# Redesigning a minibinder against a DUF5753 domain-containing protein

The target was a DUF5753 domain-containing protein, possibly just one domain of it, and the binder was a 63-residue miniprotein.

Target sequence: MYAYECRAVPGLLQPEGYARAVFERNLPPLAQEQIERQVCARLERQDLLASQPNTAFSFVIEQGVLERRVGGTTVAGEVIDHLLRVGQRHNIEIQLMPLQQEDHCGIEGHMYLAETPTHQWIGYTEGQRSSNLITAPNDLSVLLQRYGKLRSQALDCRATVSLLEQMRGAL

Starting binder: SAKIRVIKLSDDTVIIEYEIDGKTYEVTLDAKVTKDGDNYNLEYLGDYDRDKLIDFLPAIISQ

Predicted starting complex, target first:
């Protein structure tokens, strides 16, 4: 699975404090019982990540997503610590896109790309009130090209860990 | 193996059923579904079930 995020930490990589901070800031406001249900449901669905040790995961996250410190400095620290821990798994690659990328090819927004067991690709993109489930071969080819470029433009995994550690120390 | 089935119950509600390794999962979306060629547009009508589909994409991928 490939995921490029420029707005928020990917849902599969969100620690509880971050997931809660996102739902608490939702507009229209959610009831407290809805917030608790949505946080629990998101964390429960992350167990699916742990159940697929043979599936390759690649995440490209904009550095700016982390710099916003959604939820405050304590939550920002939880996010960084979680990314460092999850990124130690050999099937999970986490890369940061640096703040300064002059040739950035991802200005159209986030994307998710997944390969099915039958080796067919599906894409997923999301706007504010709508989303697209993408199965058209020509559209998938474009998104795969864009993801390949984003992965190449992002910091490599080692440089990403160094930057995450620097950001953690500055909190 | 994973299978995805989209079931439209009404103009305002969509059920997405999927199966992973013989286990069935279901997500209910308050969304209007429009097909555009081989693509599907989901126009959300209610609260926040959209994130549920993203969270299940890894579960659709086997091995």

The site combined an exposed strand with a neighboring surface of sheet and helices. Initially, the binder's fourth strand paired with target residues 129 to 135, while its helix lay against the target's Tyr112, Tyr124, Arg42 and Arg45. All structures and outcomes here were computed from models of the interface, and none was measured.

## Asp38 to Tyr

The binder's loop residue Asp38 hydrogen-bonded through its backbone to target Thr135 and rested on Ala136. With Tyr there, the variant looked like neither a better nor a worse predicted binder. Both contacts survived, probably because neither needed a particular side chain.

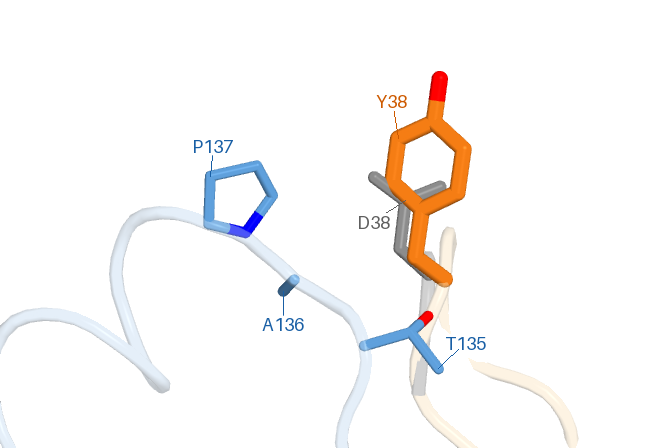
Asp38 to Tyr beside Thr135, Ala136 and Pro137, with the old side chain gray, the new one orange and target residues blue. Each close-up shows one of several predicted models, with close polar atoms joined by dashes; the description keeps to bonds found in a majority of the models.

## Phe56 to Asn

Phe56, in the binder's helix, leaned on target Arg45. Asn seemed to leave predicted affinity intact. The pose was uncertain, so I could not interpret its contacts.

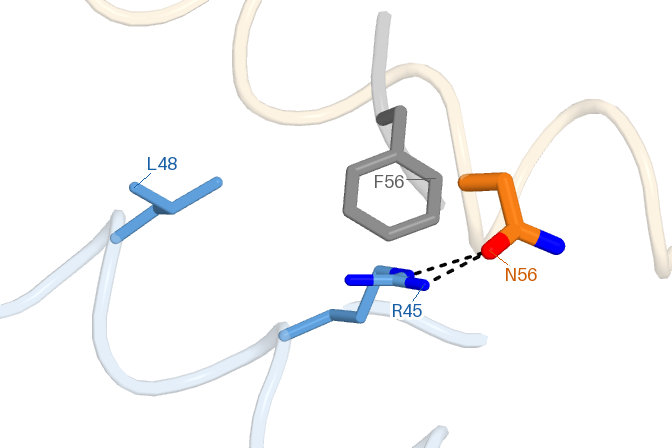
Phe56 to Asn, with target Arg45 and Leu48.

## Asp51 to Asn

Asp51, also in the helix, formed a salt bridge with target Arg42. I'd call Asn neutral for predicted binding. It made no stable target contact, suggesting that the bridge had been worth little.

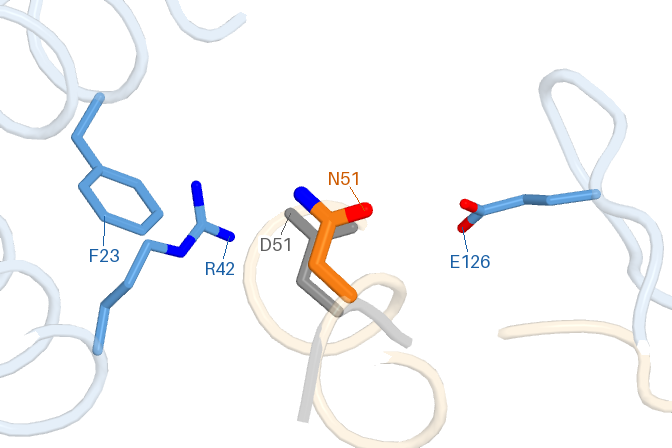
Asp51 to Asn, with target Phe23, Arg42 and Glu126.

## Tyr48 to Gln

The binder's Tyr48 grazed the target loop around Pro28. Gln left modelled binding where it was. It only brushed target Gln38, and binder Tyr44 lost some contact with target Arg129, apparently at little cost.

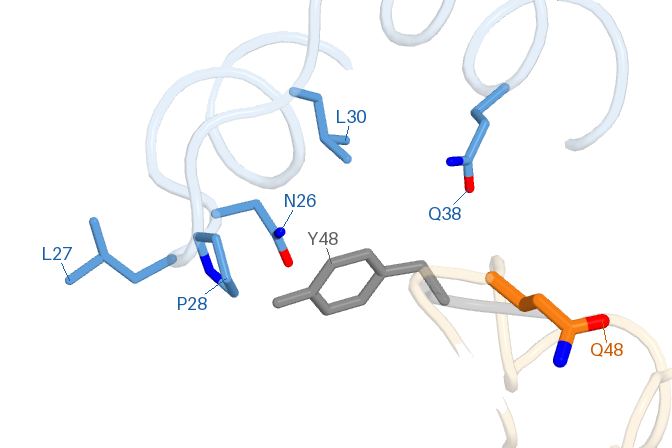
Tyr48 to Gln, with target Asn26, Leu27, Pro28, Leu30 and Gln38.

## Ser1 to Asp

Ser1, at the binder's tip, had no consistent target contact. With Asp in its place, predicted affinity held. Asp found no partner either, which probably explains the indifference.

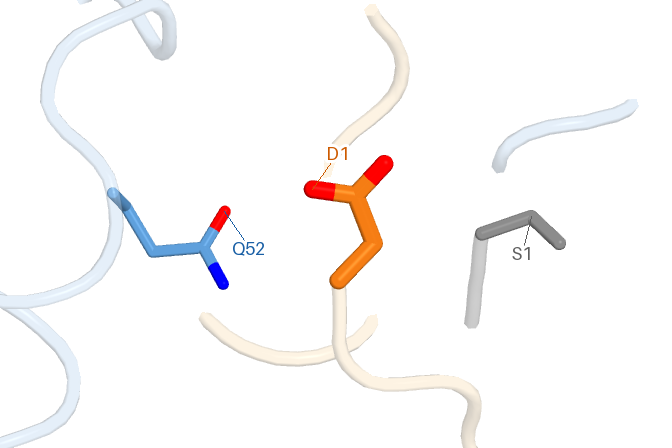
Ser1 to Asp near target Gln52, with the old binder superposed on the new pose.

## Leu45 to Ile

The binder's loop residue Leu45 lay just within reach of target Arg129. The Ile variant was predicted to bind about as well as before. Its backbone hydrogen-bonded to Arg129, but this did not translate into a gain, and the starting sequence remained the working design.

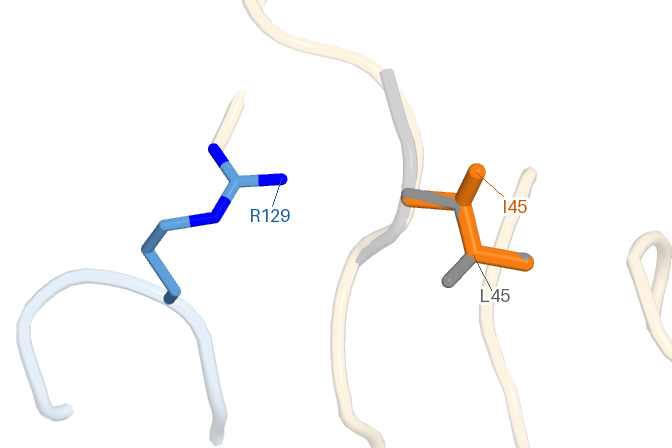
Leu45 to Ile, with target Arg129.

## Pro58 to Glu

Pro58 sat in the binder's helix against target Met1 and Leu12. Glu seemed to enhance predicted affinity and was carried forward. It kept the Leu12 contact and formed a salt bridge with target Arg45. The pose also shifted, bringing binder Tyr18 and Ile20 onto target Thr116 and Pro117. The charge pair, the repositioning or a more regular helix without proline could each have helped.

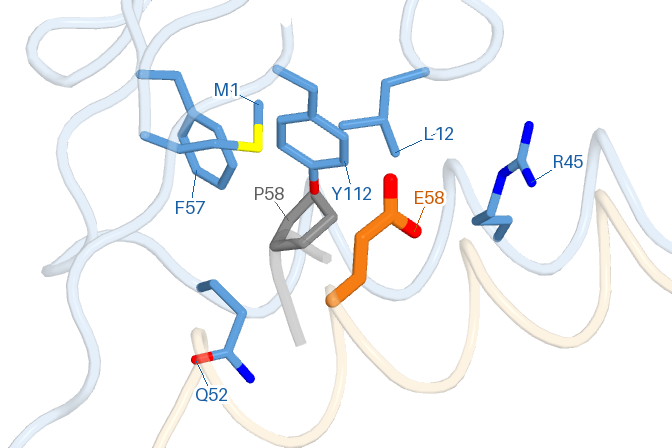
Pro58 to Glu, with target residues including Met1, Leu12, Arg45 and Tyr112.

## Asn39 to His, Tyr40 to Met and Leu42 to Phe

On the binder's pairing strand, Asn39 hydrogen-bonded to target Asp139 and the backbone of Thr135 and Ala136, while Tyr40 and Leu42 paired with target Leu133 and Ser131. I'd call this combination a loser for predicted binding. No reliable pose emerged. I suspected the loss of Asn39's network, but the mutations were not separated.

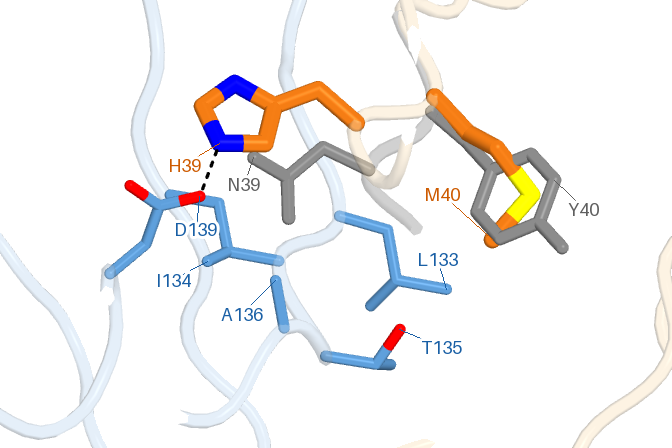
Asn39 to His and Tyr40 to Met, with target Leu133 through Ala136 and Asp139.

## Asp38 to Glu

Asp38 still touched target Thr135 and Ala136. Glu, placed in the working design, left computed binding essentially unchanged and was not kept. Both contacts persisted, as they had with Tyr.

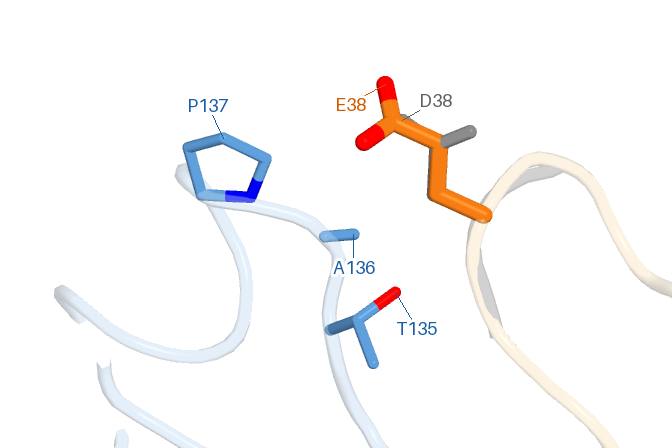
Asp38 to Glu, with target Thr135, Ala136 and Pro137.

## Asp55 to Asn

Asp55, in the binder's helix, was salt-bridged to target Arg45. When Asn went in, predicted affinity rose, and this became the working design. Asn hydrogen-bonded to the same arginine, binder Gly46 and Tyr48 engaged target Arg129, and binder Ile54 regained contact with target Tyr112. With Glu58 nearby, a second acid may have been unnecessary.

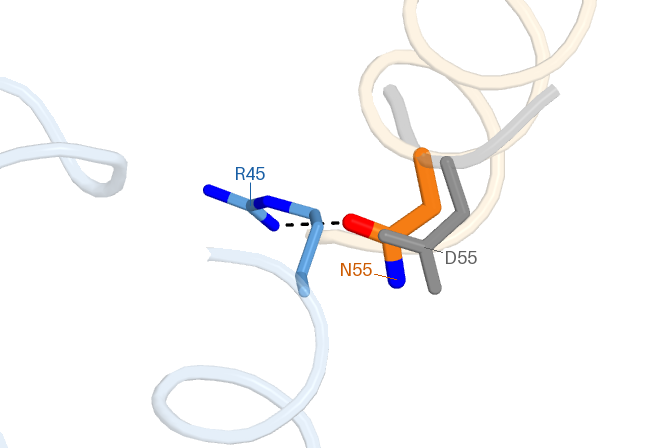
Asp55 to Asn, with target Arg45.

## Tyr40 to Arg, Leu42 to Met and Ile61 to Asp

Binder Tyr40 and Leu42 paired with the target strand, Tyr40 also resting on Leu133, while Ile61 in the helix touched target Met1 and Ala114. The variant looked like a far worse predicted binder. Strand pairing survived and Met42 added contacts, but Arg40 lost the packing on Leu133. Asp61 hydrogen-bonded to the target backbone, yet put a charge against nonpolar groups near target Glu115. Either loss of hydrophobic character might have been costly.

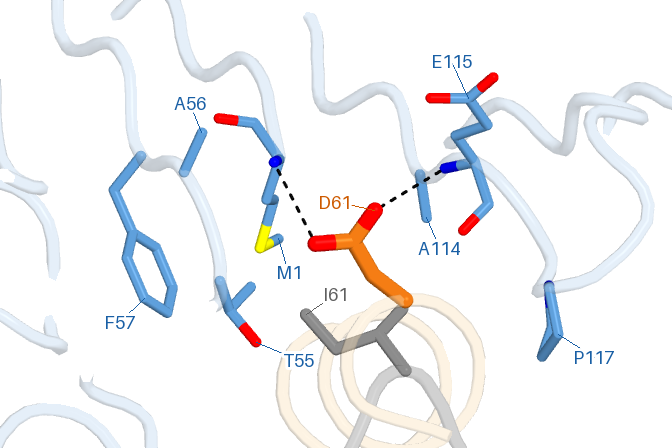
Ile61 to Asp, with target residues including Met1, Ala114 and Glu115.

## Asp38 to Glu, with Asn55 present

Asp38 retained its contacts with target Thr135 and Ala136. Glu again seemed to leave predicted affinity intact and was set aside. Its contacts matched those of Asp, and a new hydrogen bond from binder Arg50 to target Asn26 brought no evident benefit.

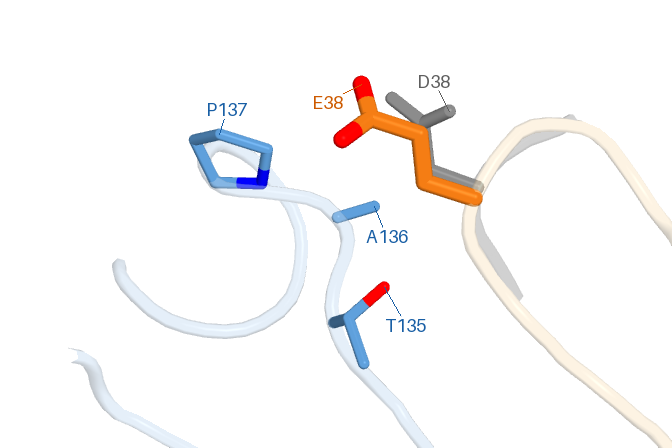
Asp38 to Glu beside target Thr135, Ala136 and Pro137.

## Asn41 to Glu

Asn41, on the binder's pairing strand, hydrogen-bonded to target Asn132. I'd call Glu a loser in the predictions. It bonded to target Ser130 instead, and binder Gly46 and Tyr48 released target Arg129. The longer, charged side chain may have fitted this edge less well.

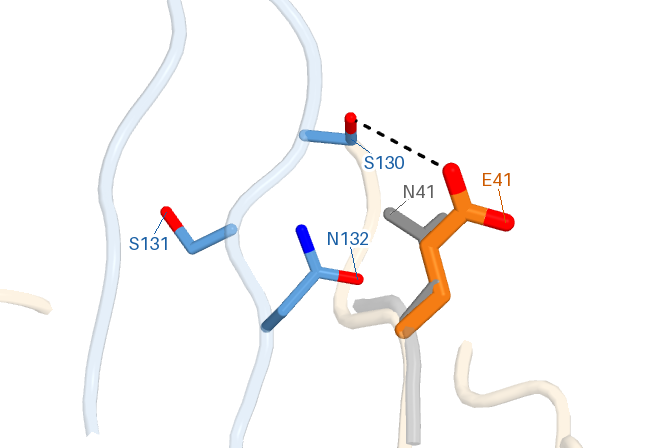
Asn41 to Glu, with target Ser130, Ser131 and Asn132.

## Tyr18 to Gln

Tyr18, on the binder's second strand, lay against target Thr116. Gln shifted modelled binding favorably and joined the working design. It scarcely touched the target, but binder Lys3 and Ile4 now reached target Gln120. Removing the ring perhaps let the binder's N-terminal segment settle closer.

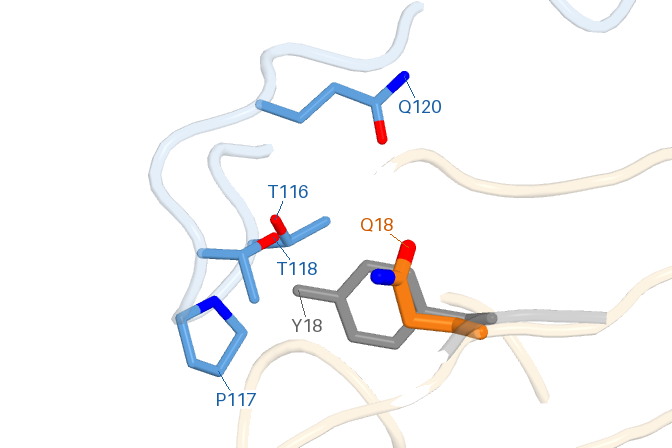
Tyr18 to Gln, with target Thr116, Pro117, Thr118 and Gln120.

## Ile54 to Trp

Ile54, in the binder's helix, nestled against target Tyr112 and Tyr124. With Trp there, predicted affinity fell. Trp kept both contacts, reached target Met1 and hydrogen-bonded to target Glu126, but binder Tyr44, Gly46 and Tyr48 all lost contacts with target Arg129. Its bulk probably disturbed the fit of that loop.

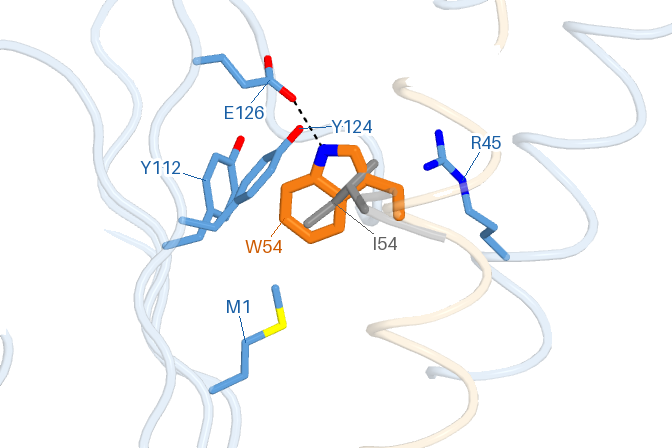
Ile54 to Trp, with target Met1, Arg45, Tyr112, Tyr124 and Glu126.

## Asp38 to Glu, Leu42 to Phe and Asp51 to Thr

Binder Asp38 touched target Thr135 and Ala136, Leu42 paired with target Ser131, and Asp51 bridged target Arg42 and Arg45. The variant looked like a better predicted binder, and all three mutations were kept. Glu38 preserved the old contacts, Phe42 added packing on target Leu133, and Thr51 traded the salt bridges for contact with target Phe23. Since Glu38 alone had been neutral, the new packing seemed the likelier explanation. Neither Phe42 nor Thr51 was tested alone, however, and Phe42 had also appeared in an unfavorable combination.

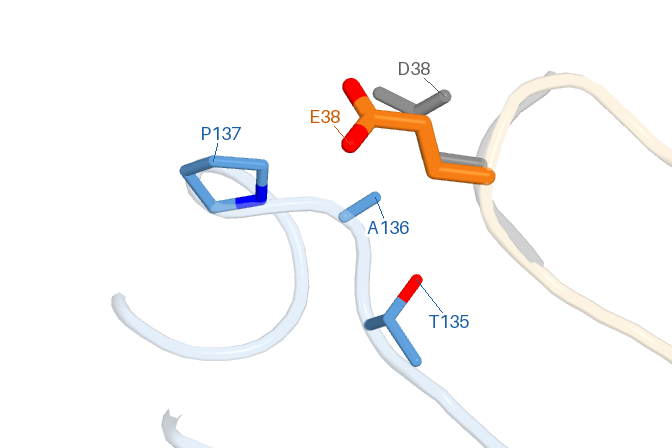
Asp38 to Glu, shown with target Thr135, Ala136 and Pro137.

## Leu45 to Pro, Ala59 to Asp and Gln63 to Arg

Binder Leu45 grazed target Arg129, Ala59 in the helix had no lasting contact, and terminal Gln63 brushed target Pro117. Together, the mutations seemed to diminish predicted affinity. Pro45 and Arg63 stayed peripheral, and Asp59 formed a salt bridge with target Arg45. Meanwhile, binder Ile4, Glu38 and Thr51 lost contacts with target Gln120, Thr135 and Phe23, respectively. Those losses may have outweighed the bridge, though I could not assign them to one mutation.

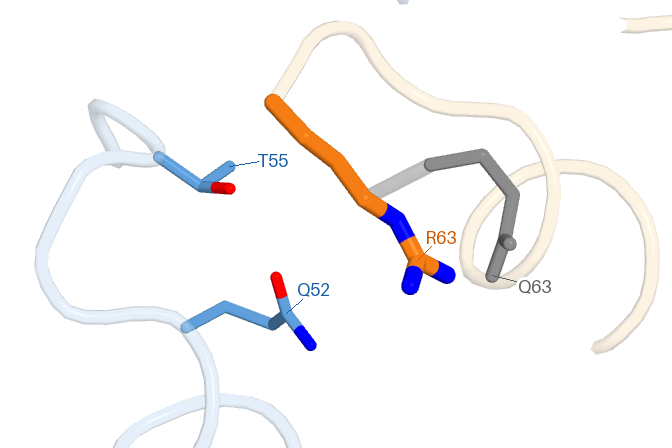
Gln63 to Arg near target Gln52 and Thr55, with the old binder superposed on the new pose.

## What the predictions favor

The best design carried Tyr18 to Gln, Asp38 to Glu, Leu42 to Phe, Asp51 to Thr, Asp55 to Asn and Pro58 to Glu. It was predicted to bind far better than the start, with a confidently modelled interface.

Final binder: SAKIRVIKLSDDTVIIEQEIDGKTYEVTLDAKVTKDGENYNFEYLGDYDRTKLINFLEAIISQ

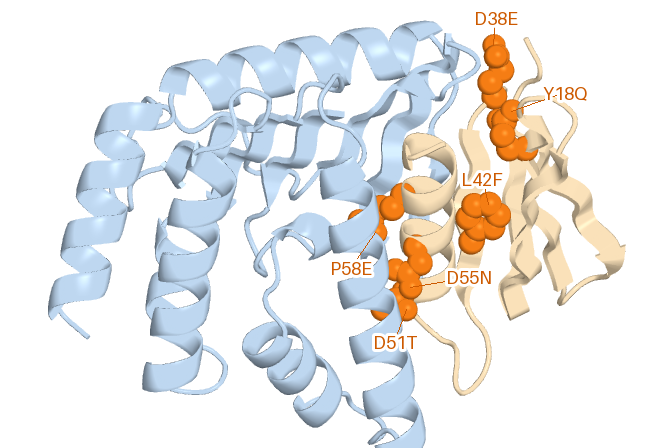
The final complex, with the target pale blue, the binder pale orange and side chains that differ from the start as orange spheres.

The predictions favored a binder strand paired along target residues 129 to 135, with Asn at binder positions 39 and 41 for hydrogen bonding and aromatics at 40 and 42 against target Leu133. Binder Tyr44, Gly46 and Tyr48 held target Arg129, while position 38 accepted Asp, Glu or Tyr. Gln was preferred to Tyr at 18, apparently making room for the N-terminus.

In the helix, the best model placed aliphatic side chains at 53, 54 and 57 against target Tyr124, Ile61 against target Ala114, and neutral polar residues at 51 and 55. Glu was preferred to Pro at 58, although it ended up against target Leu12 and Tyr112 without its salt bridge. The predictions argued against Trp at 54, Glu at 41 and, less certainly, replacing Asn39 or putting charges at 40 and 61. They also gave little reason to pair every target arginine with an acid, since the best design had no interface salt bridge at all.